Q: The target is the HPr-rel-A system PqqD family peptide chaperone from Oxalobacteraceae.

Target sequence: MKWRAIAGGSSMRNWGDEYVVYNPLSGDSHLLGLAGGQILLKLQQAPLDSKALMEQLATDWQFDSEQDAIAQIDALLTDLGALALIERA

Starting binder sequence: MKKKFEVDGIEVTKDSEDSAKVYPDGSIILGNRPGTLNIDSKEDFDNFLDKYGVKSLIEVAKAVAAQ

This is the structural model for those sequences.
Amino acid sequence: MKWRAIAGGSSMRNWGDEYVVYNPLSGDSHLLGLAGGQILLKLQQAPLDSKALMEQLATDWQFDSEQDAIAQIDALLTDLGALALIERA
Amino acid sequence: MKKKFEVDGIEVTKDSEDSAKVYPDGSIILGNRPGTLNIDSKEDFDNFLDKYGVKSLIEVAKAVAAQ
């Protein structure tokens, strides 16, 4: 299941491990942590599924297992979709 | 309905109750429109960042989530 960032993209800025994201379609600003922010940055570049995201983030994340990482990524993707920051590709 | 408060000299208007979800890696996602920090346009968002900086916007977002 691939996801993509919304049309036109969201404005993103970070300070440390926290991202603030502005959705120009809703006017809402969201606070994301490191994982959510990095996922959204990757999706701004290209549509990806959770496995591809895990592979591209593996060098920056410390995982206990791939299964745990994929489950966490899937949960974050679902929540980002609910916030209208991403959509299914 | 609307409530005003101040964070580090920045006036903030909160429209309704908010929620936040914290993930095991420390990620925080604020809820949808109730409790989301709403900014009328991208220009206002950029102007806020130019005037106050990203750290201040993050602290405002945290304060909105804590209300």
């Amino acid at each position: 299941m691939k996801w993509r960032a919304i049309a036109g993209g969201s404005s993103m800025r970070n300070w440390g491990d926290e991202y603030v994201v502005y959705n120009p379609l809703s006017g809402d600003s969201h606070l994301l942590g490191l994982a959510g922010g990095q996922i959204l940055l990757k999706l701004q570049q290209a549509p990806l599924d959770s496995k591809a995201l895990m592979e591209q983030l593996a060098t920056d994340w410390q995982f206990d297992s791939e299964q745990d990482a994929i489950a966490q990524i899937d949960a974050l993707l679902t929540d980002l979709g609910a916030l209208a920051l991403i959509e299914r590709a | 309905m609307k409530k005003k408060f101040e964070v580090d000299g920045i006036e903030v208007t909160k429209d309704s109750e908010d929620s936040a979800k914290v993930y095991p890696d420390g990620s925080i996602i604020l809820g949808n429109r109730p409790g989301t920090l709403n900014i009328d346009s991208k220009e206002d968002f950029d102007n806020f960042l130019d005037k106050y900086g990203v750290k201040s916007l993050i602290e405002v977002a945290k304060a909105v989530a804590a209300q």

A: All structures and outcomes here are computed predictions, with no binding measurements behind them.

Q: The first candidate makes two swaps in the binder, L30H in strand 4 and F45M in helix 1. What happens?

A: Predicted binding is weaker. Neither design can be placed reliably on the target, so contacts cannot explain why. The starting design remains the template, the best so far, on which new swaps are made.

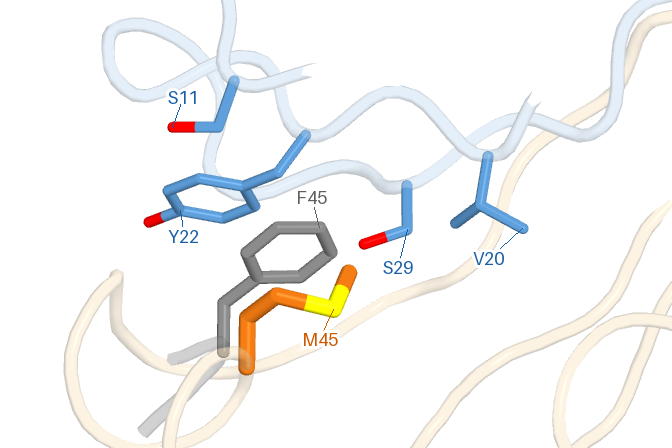
F45M is shown with the old side chain gray, the new one orange, and target Ser11, Val20, Tyr22 and Ser29 blue. Each close-up shows one of several predicted models, with close polar atoms joined by dashes; the text follows the consensus of the predictions, so the two can differ.

Q: What about T36D, in a loop?

A: This swap is expected to enhance affinity, and it joins the template. The binder now takes a defined position, though its Asp36 makes no consistent contact with the target, leaving the cause unclear.

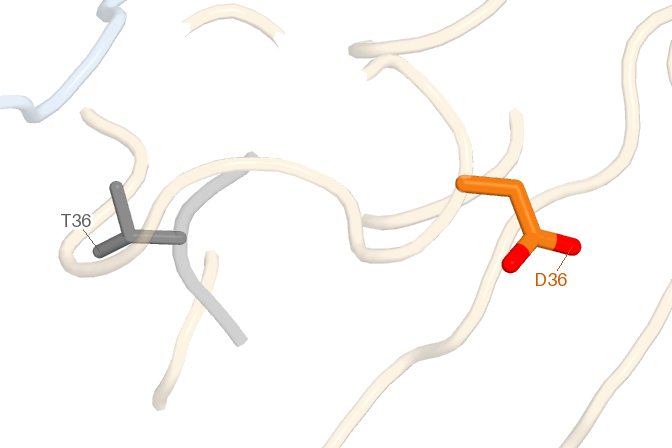
T36D is shown with the old binder laid onto the new pose and no target residue near enough to draw.

Q: And Y23G in strand 3 with I58R in helix 2?

A: Predicted binding is much weaker, with no reliable placement. Binder Tyr23 has no lasting target contact in the template, whereas Ile58 rests against target Trp15, Glu18 and Leu31. A charge may suit that largely nonpolar patch poorly, but glycine could also loosen the strand.

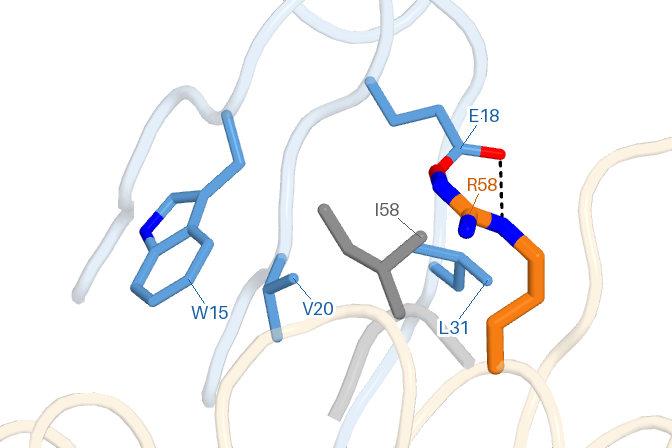
I58R is shown with target Trp15, Glu18, Val20 and Leu31.

Q: How does L30T fare?

A: Expected affinity is about the same, so the template stays. Binder Leu30 only grazes target Ser29, and threonine only grazes target His30 and Leu83, suggesting that neither side chain contributes much.

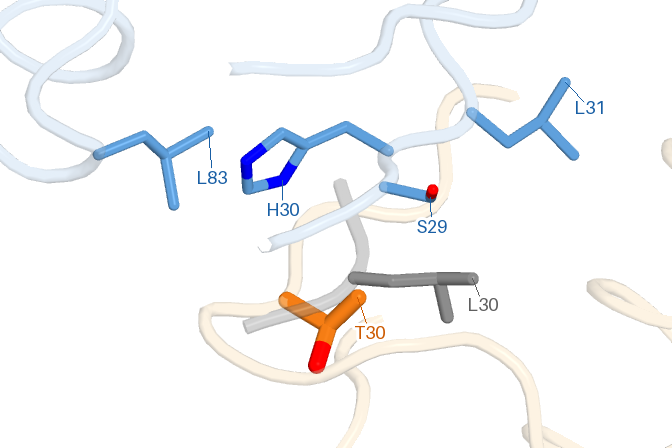
L30T appears beside target Ser29, His30, Leu31 and Leu83.

Q: What if F45M comes with L49Y, both in helix 1?

A: The pair is expected to reduce affinity sharply, and the binder's position becomes uncertain. In the template, Phe45 lies against target Ser11, Val20, Val21 and Tyr22, and binder Leu49 against target Arg13 and Val20. Either losing one ring or adding the other could spoil that fit.

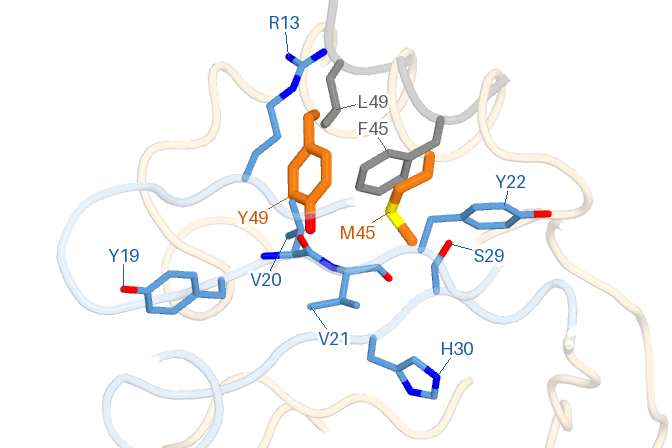
F45M and L49Y are laid onto the earlier pose, near target residues including Arg13, Val20 and Tyr22.

Q: What does Y23L do?

A: It leaves predicted binding essentially unchanged and is not kept. Unlike the tyrosine, binder Leu23 touches target Asp79, and binder Val54 also reaches target Val20, but extra contacts need not bring a benefit.

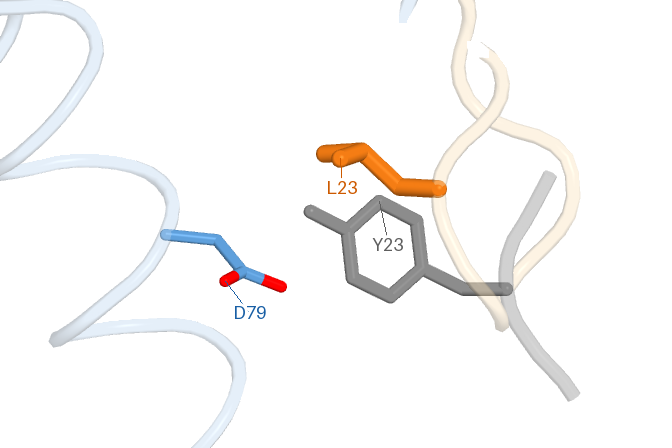
Y23L is shown with target Asp79.

Q: And the loop swap R33K together with L49I?

A: Predicted affinity holds about level, and the template stands. Neither arginine nor lysine at binder position 33 engages the target steadily. Binder Ile49 keeps target Arg13 but loses Val20. Target Arg13 also gains contact with binder Phe45 while losing its salt bridge to binder Asp46.

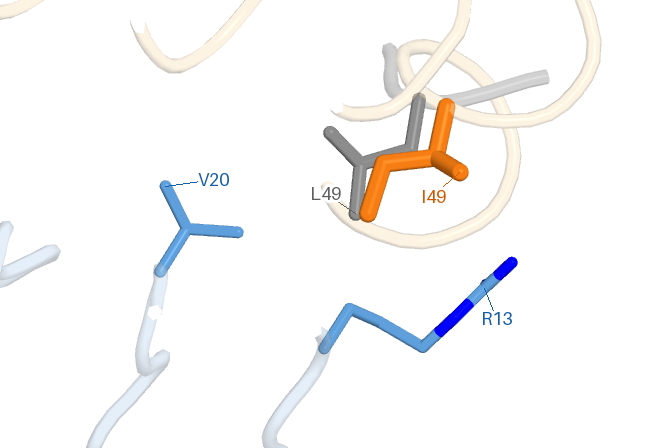
L49I appears with target Arg13 and Val20.

Q: What comes of V54L, in helix 2?

A: Weaker binding is predicted, without a dependable pose. Binder Val54 nestles against target Arg13, Asn14 and Trp15. Leucine is also nonpolar, so its greater length or different branching is the likely problem.

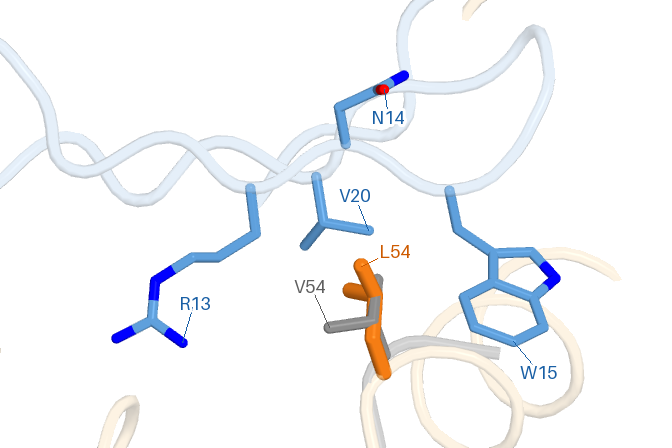
V54L is shown with target Arg13, Asn14, Trp15 and Val20.

Q: How about L30V?

A: There is no real change in predicted binding, so leucine stays. Its glancing contact with target Ser29 gives way to a backbone hydrogen bond from binder Val30 to target His30, while binder Leu49 loses touch with target Val20.

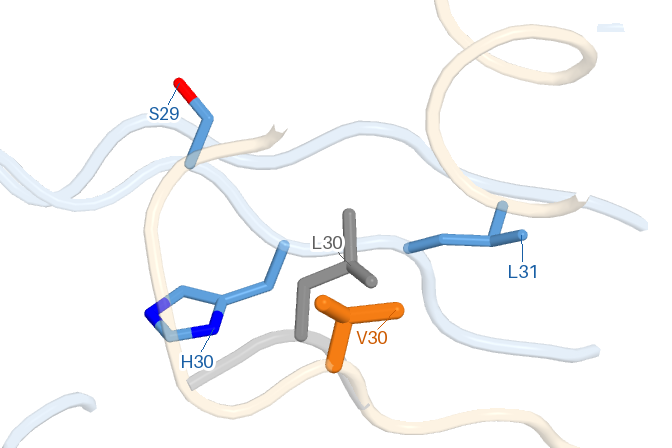
L30V appears beside target Ser29, His30 and Leu31.

Q: And I58K?

A: This candidate is expected to reduce affinity greatly, and it has no settled placement. Lysine puts a flexible, charged chain where binder Ile58 meets target Trp15, Glu18 and Leu31. Despite the nearby glutamate, the site appears to favor nonpolar packing.

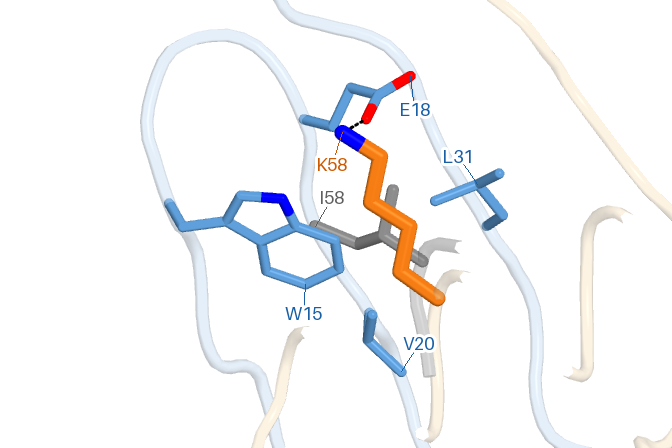
I58K is shown with target Trp15, Glu18, Val20 and Leu31.

Q: What follows from R33V?

A: Predicted binding is much the same, and the swap is dropped. Neither arginine nor valine holds a target contact from this loop, which may explain the indifference.

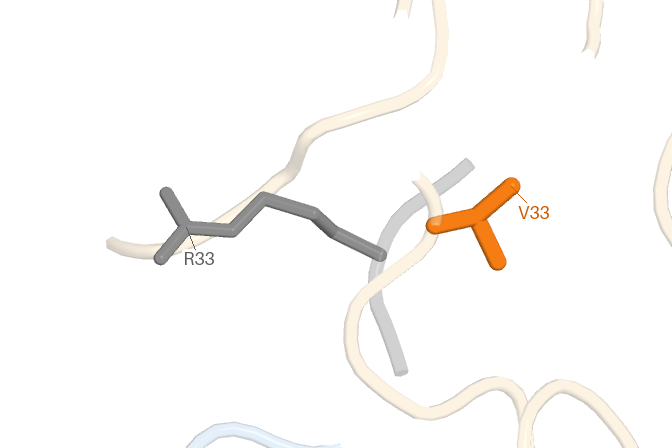
R33V is shown with the old binder laid onto the new pose and no target residue within drawing range.

Q: What about combining F45V and V54L?

A: Predicted binding is far weaker, and the pose is unresolved. Valine probably cannot cover the surface around target Val20 and Tyr22 as binder Phe45 does. However, V54L, beside target Trp15, is unfavorable alone, so both may contribute.

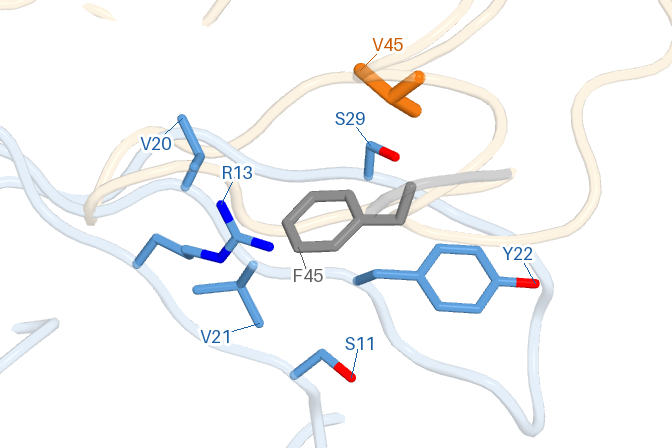
F45V is laid onto the earlier pose, near target residues including Ser11, Val20, Val21 and Tyr22.

Q: How do D8N, in a loop, and G31T, in strand 4, fare together?

A: They are expected to enhance affinity greatly, and both enter the template. Binder Gly31 merely brushes target Asp28, whereas Thr31 sits against target Asp28 and His30 and hydrogen-bonds to the histidine. Binder Lys21 gains a salt bridge to target Asp79, and binder Tyr23 meets target Leu76. In exchange, binder Ile29 leaves target Leu83, and binder Asp40 and Ser41 lose backbone hydrogen bonds to target Tyr22.

Threonine's small polar side chain plausibly suits its polar neighbors, and binder position 8 has no steady contact before or after. Still, neither swap is seen alone, so the credit belongs to the pair.

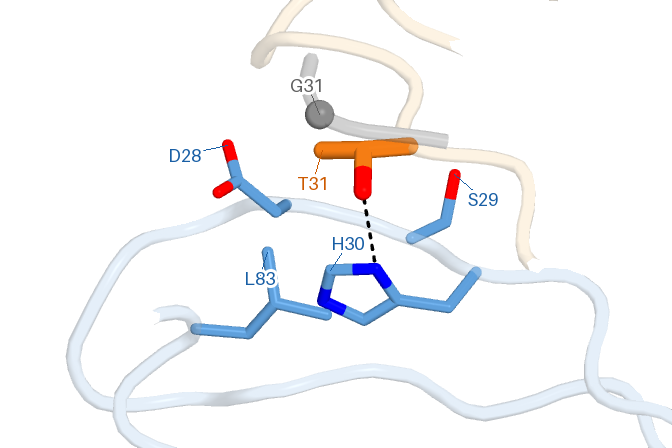
G31T is shown with target Asp28, Ser29, His30 and Leu83.

Q: What does F45V do alone on this template?

A: Much weaker binding is predicted, and the binder loses its defined position. This isolates binder Phe45, whose broad ring seems to span target Ser11, Val20, Val21 and Tyr22 in a way that valine cannot.

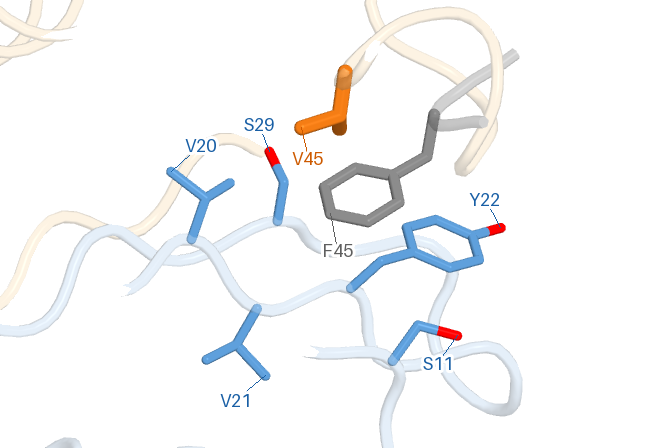
F45V appears with target Ser11, Val20, Val21, Tyr22 and Ser29.

Q: And T13V in strand 2 with I28V in strand 4?

A: These swaps are expected to reduce affinity and are left behind. Binder position 13 has no stable target contact either way, and binder Val28 keeps isoleucine's backbone hydrogen bond with target Gly33. The contacts do not explain the loss.

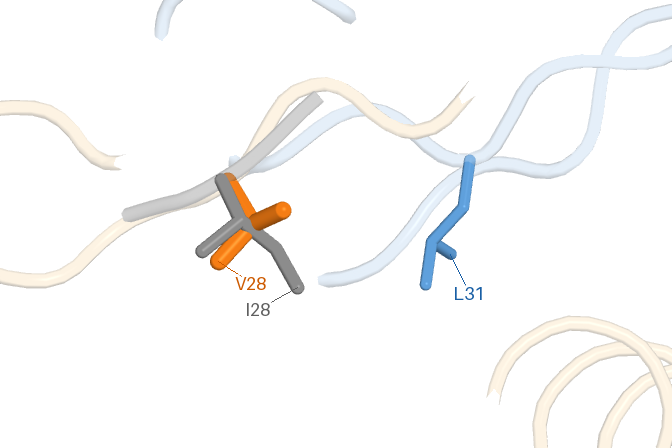
I28V is shown beside target Leu31.

Q: What happens with N32Q, in strand 4?

A: Predicted binding is far weaker. Binder position 32 keeps its backbone hydrogen bond with target Ser29. Binder Leu30 loses its backbone bond to target His30, while binder Ser41 gains one to target Tyr22, and binder Tyr23 and Asp25 reach target Ala75 and Gln72, respectively. None of this clearly accounts for the drop.

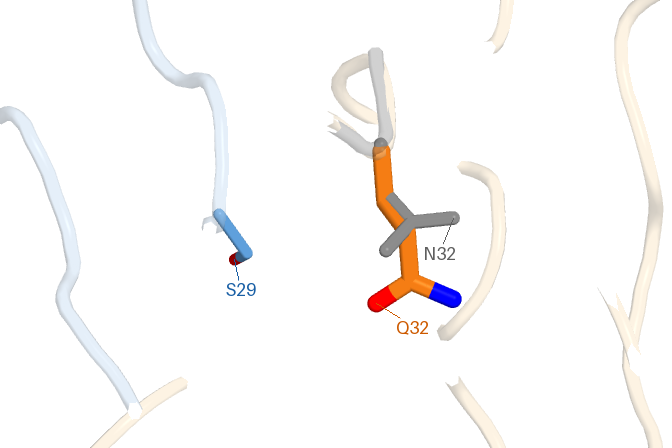
N32Q appears with target Ser29.

Q: And N32L at the same position?

A: Predicted binding is stronger, and this candidate becomes the template. The backbone bond with target Ser29 persists. Binder Lys42 now touches target Ser11, and target Val20 gains binder Leu49 while losing binder Ile58. The hydrogen bonds of binder Leu30 and Ser41 change just as with glutamine, so they cannot explain the difference. Leucine may support the strand better than either amide, though that is only an inference.

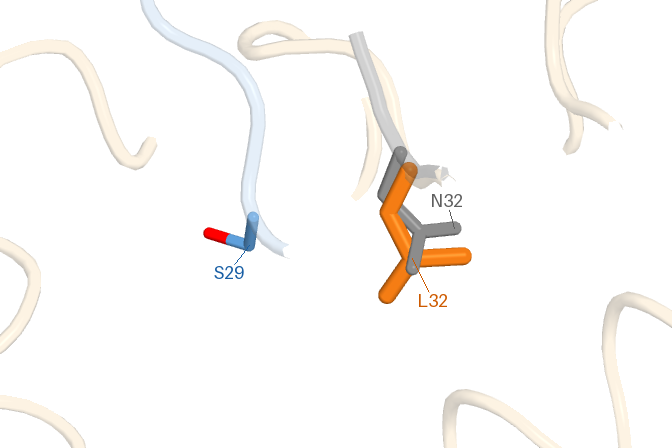
N32L is shown beside target Ser29.

Q: What is the effect of L49D?

A: It is expected to reduce affinity substantially. Binder Asp49 stays against target Arg13 and forms a salt bridge with it, as does binder Asp46, but leucine's contact with target Val20 disappears. Binder Tyr23 and Phae45 gain contacts, while binder Lys42 loses packing with target Ser11 and Tyr22, and binder Arg33 with target Asp28. New charge pairs apparently cannot replace the lost packing.

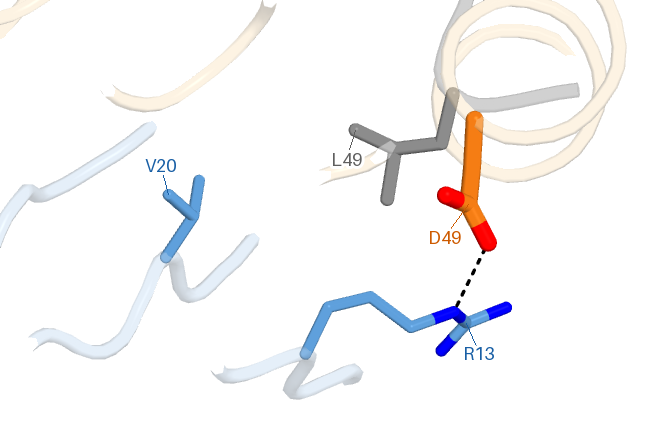
L49D appears with target Arg13 and Val20.

Q: How about R33W with F45M?

A: Predicted binding is much weaker. In this template, binder Arg33 forms a salt bridge with target Asp28, which tryptophan only skims. Binder Met45 retains just target Tyr22 among the ring's partners. Binder Leu30 and Lys62 also lose packing with target Leu31, and binder Leu49 with target Val20, although binder Asp46 gains a salt bridge to target Arg13. Either swap could be responsible.

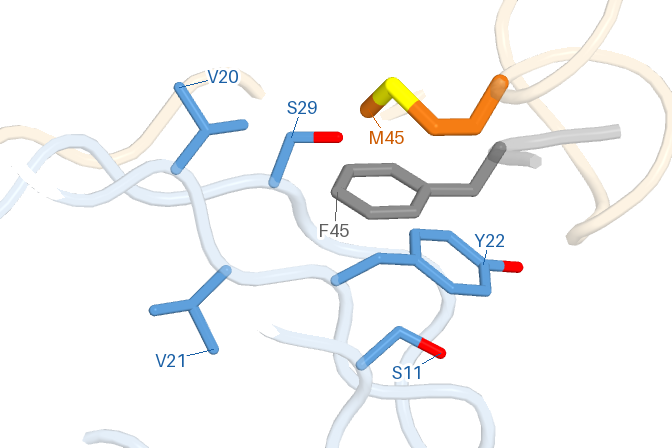
F45M is shown with target Ser11, Val20, Val21, Tyr22 and Ser29.

Q: Which design is best overall?

A: It is the template carrying D8N, G31T, N32L and T36D. Its predicted binding is far stronger than the starting design's, and its interface is modelled with confidence.

Final sequence: MKKKFEVNGIEVTKDSEDSAKVYPDGSIILTLRPGDLNIDSKEDFDNFLDKYGVKSLIEVAKAVAAQ

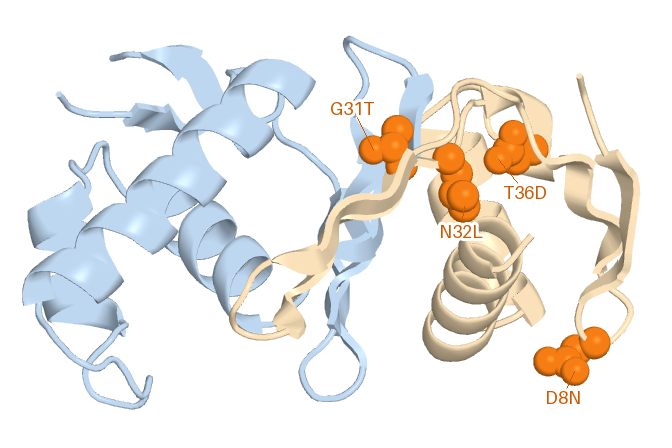
The final complex shows the target in pale blue, the binder in pale orange, and side chains changed from the start as orange spheres.

Q: What does this target want from a binder?

A: The predictions favor a paired strand beside closely fitted nonpolar side chains. Binder Ile28, Leu30 and Leu32 make backbone hydrogen bonds with target Gly33, Leu31 and Ser29, respectively. On that binder strand, position 30 tolerates threonine or valine in an earlier template, while position 32 favors leucine over asparagine and especially glutamine. Binder Thr31, introduced alongside Asn8, offers a hydrogen bond to target His30.

On the binder's helices, they favor aromatic Phe45 against target Val20 and Tyr22, leucine or isoleucine at position 49 beside target Arg13, compact Val54 by target Trp15, and nonpolar Ile58 against target Leu31. Binder Lys21, Arg33 and Lys62 add salt bridges to target Asp79, Asp28 and Glu18, though their separate worth is unknown.

The predictions argue against shrinking binder Phe45, enlarging Val54, or placing aspartate at 49 or a positive charge at 58, even with an opposite charge close by on the target.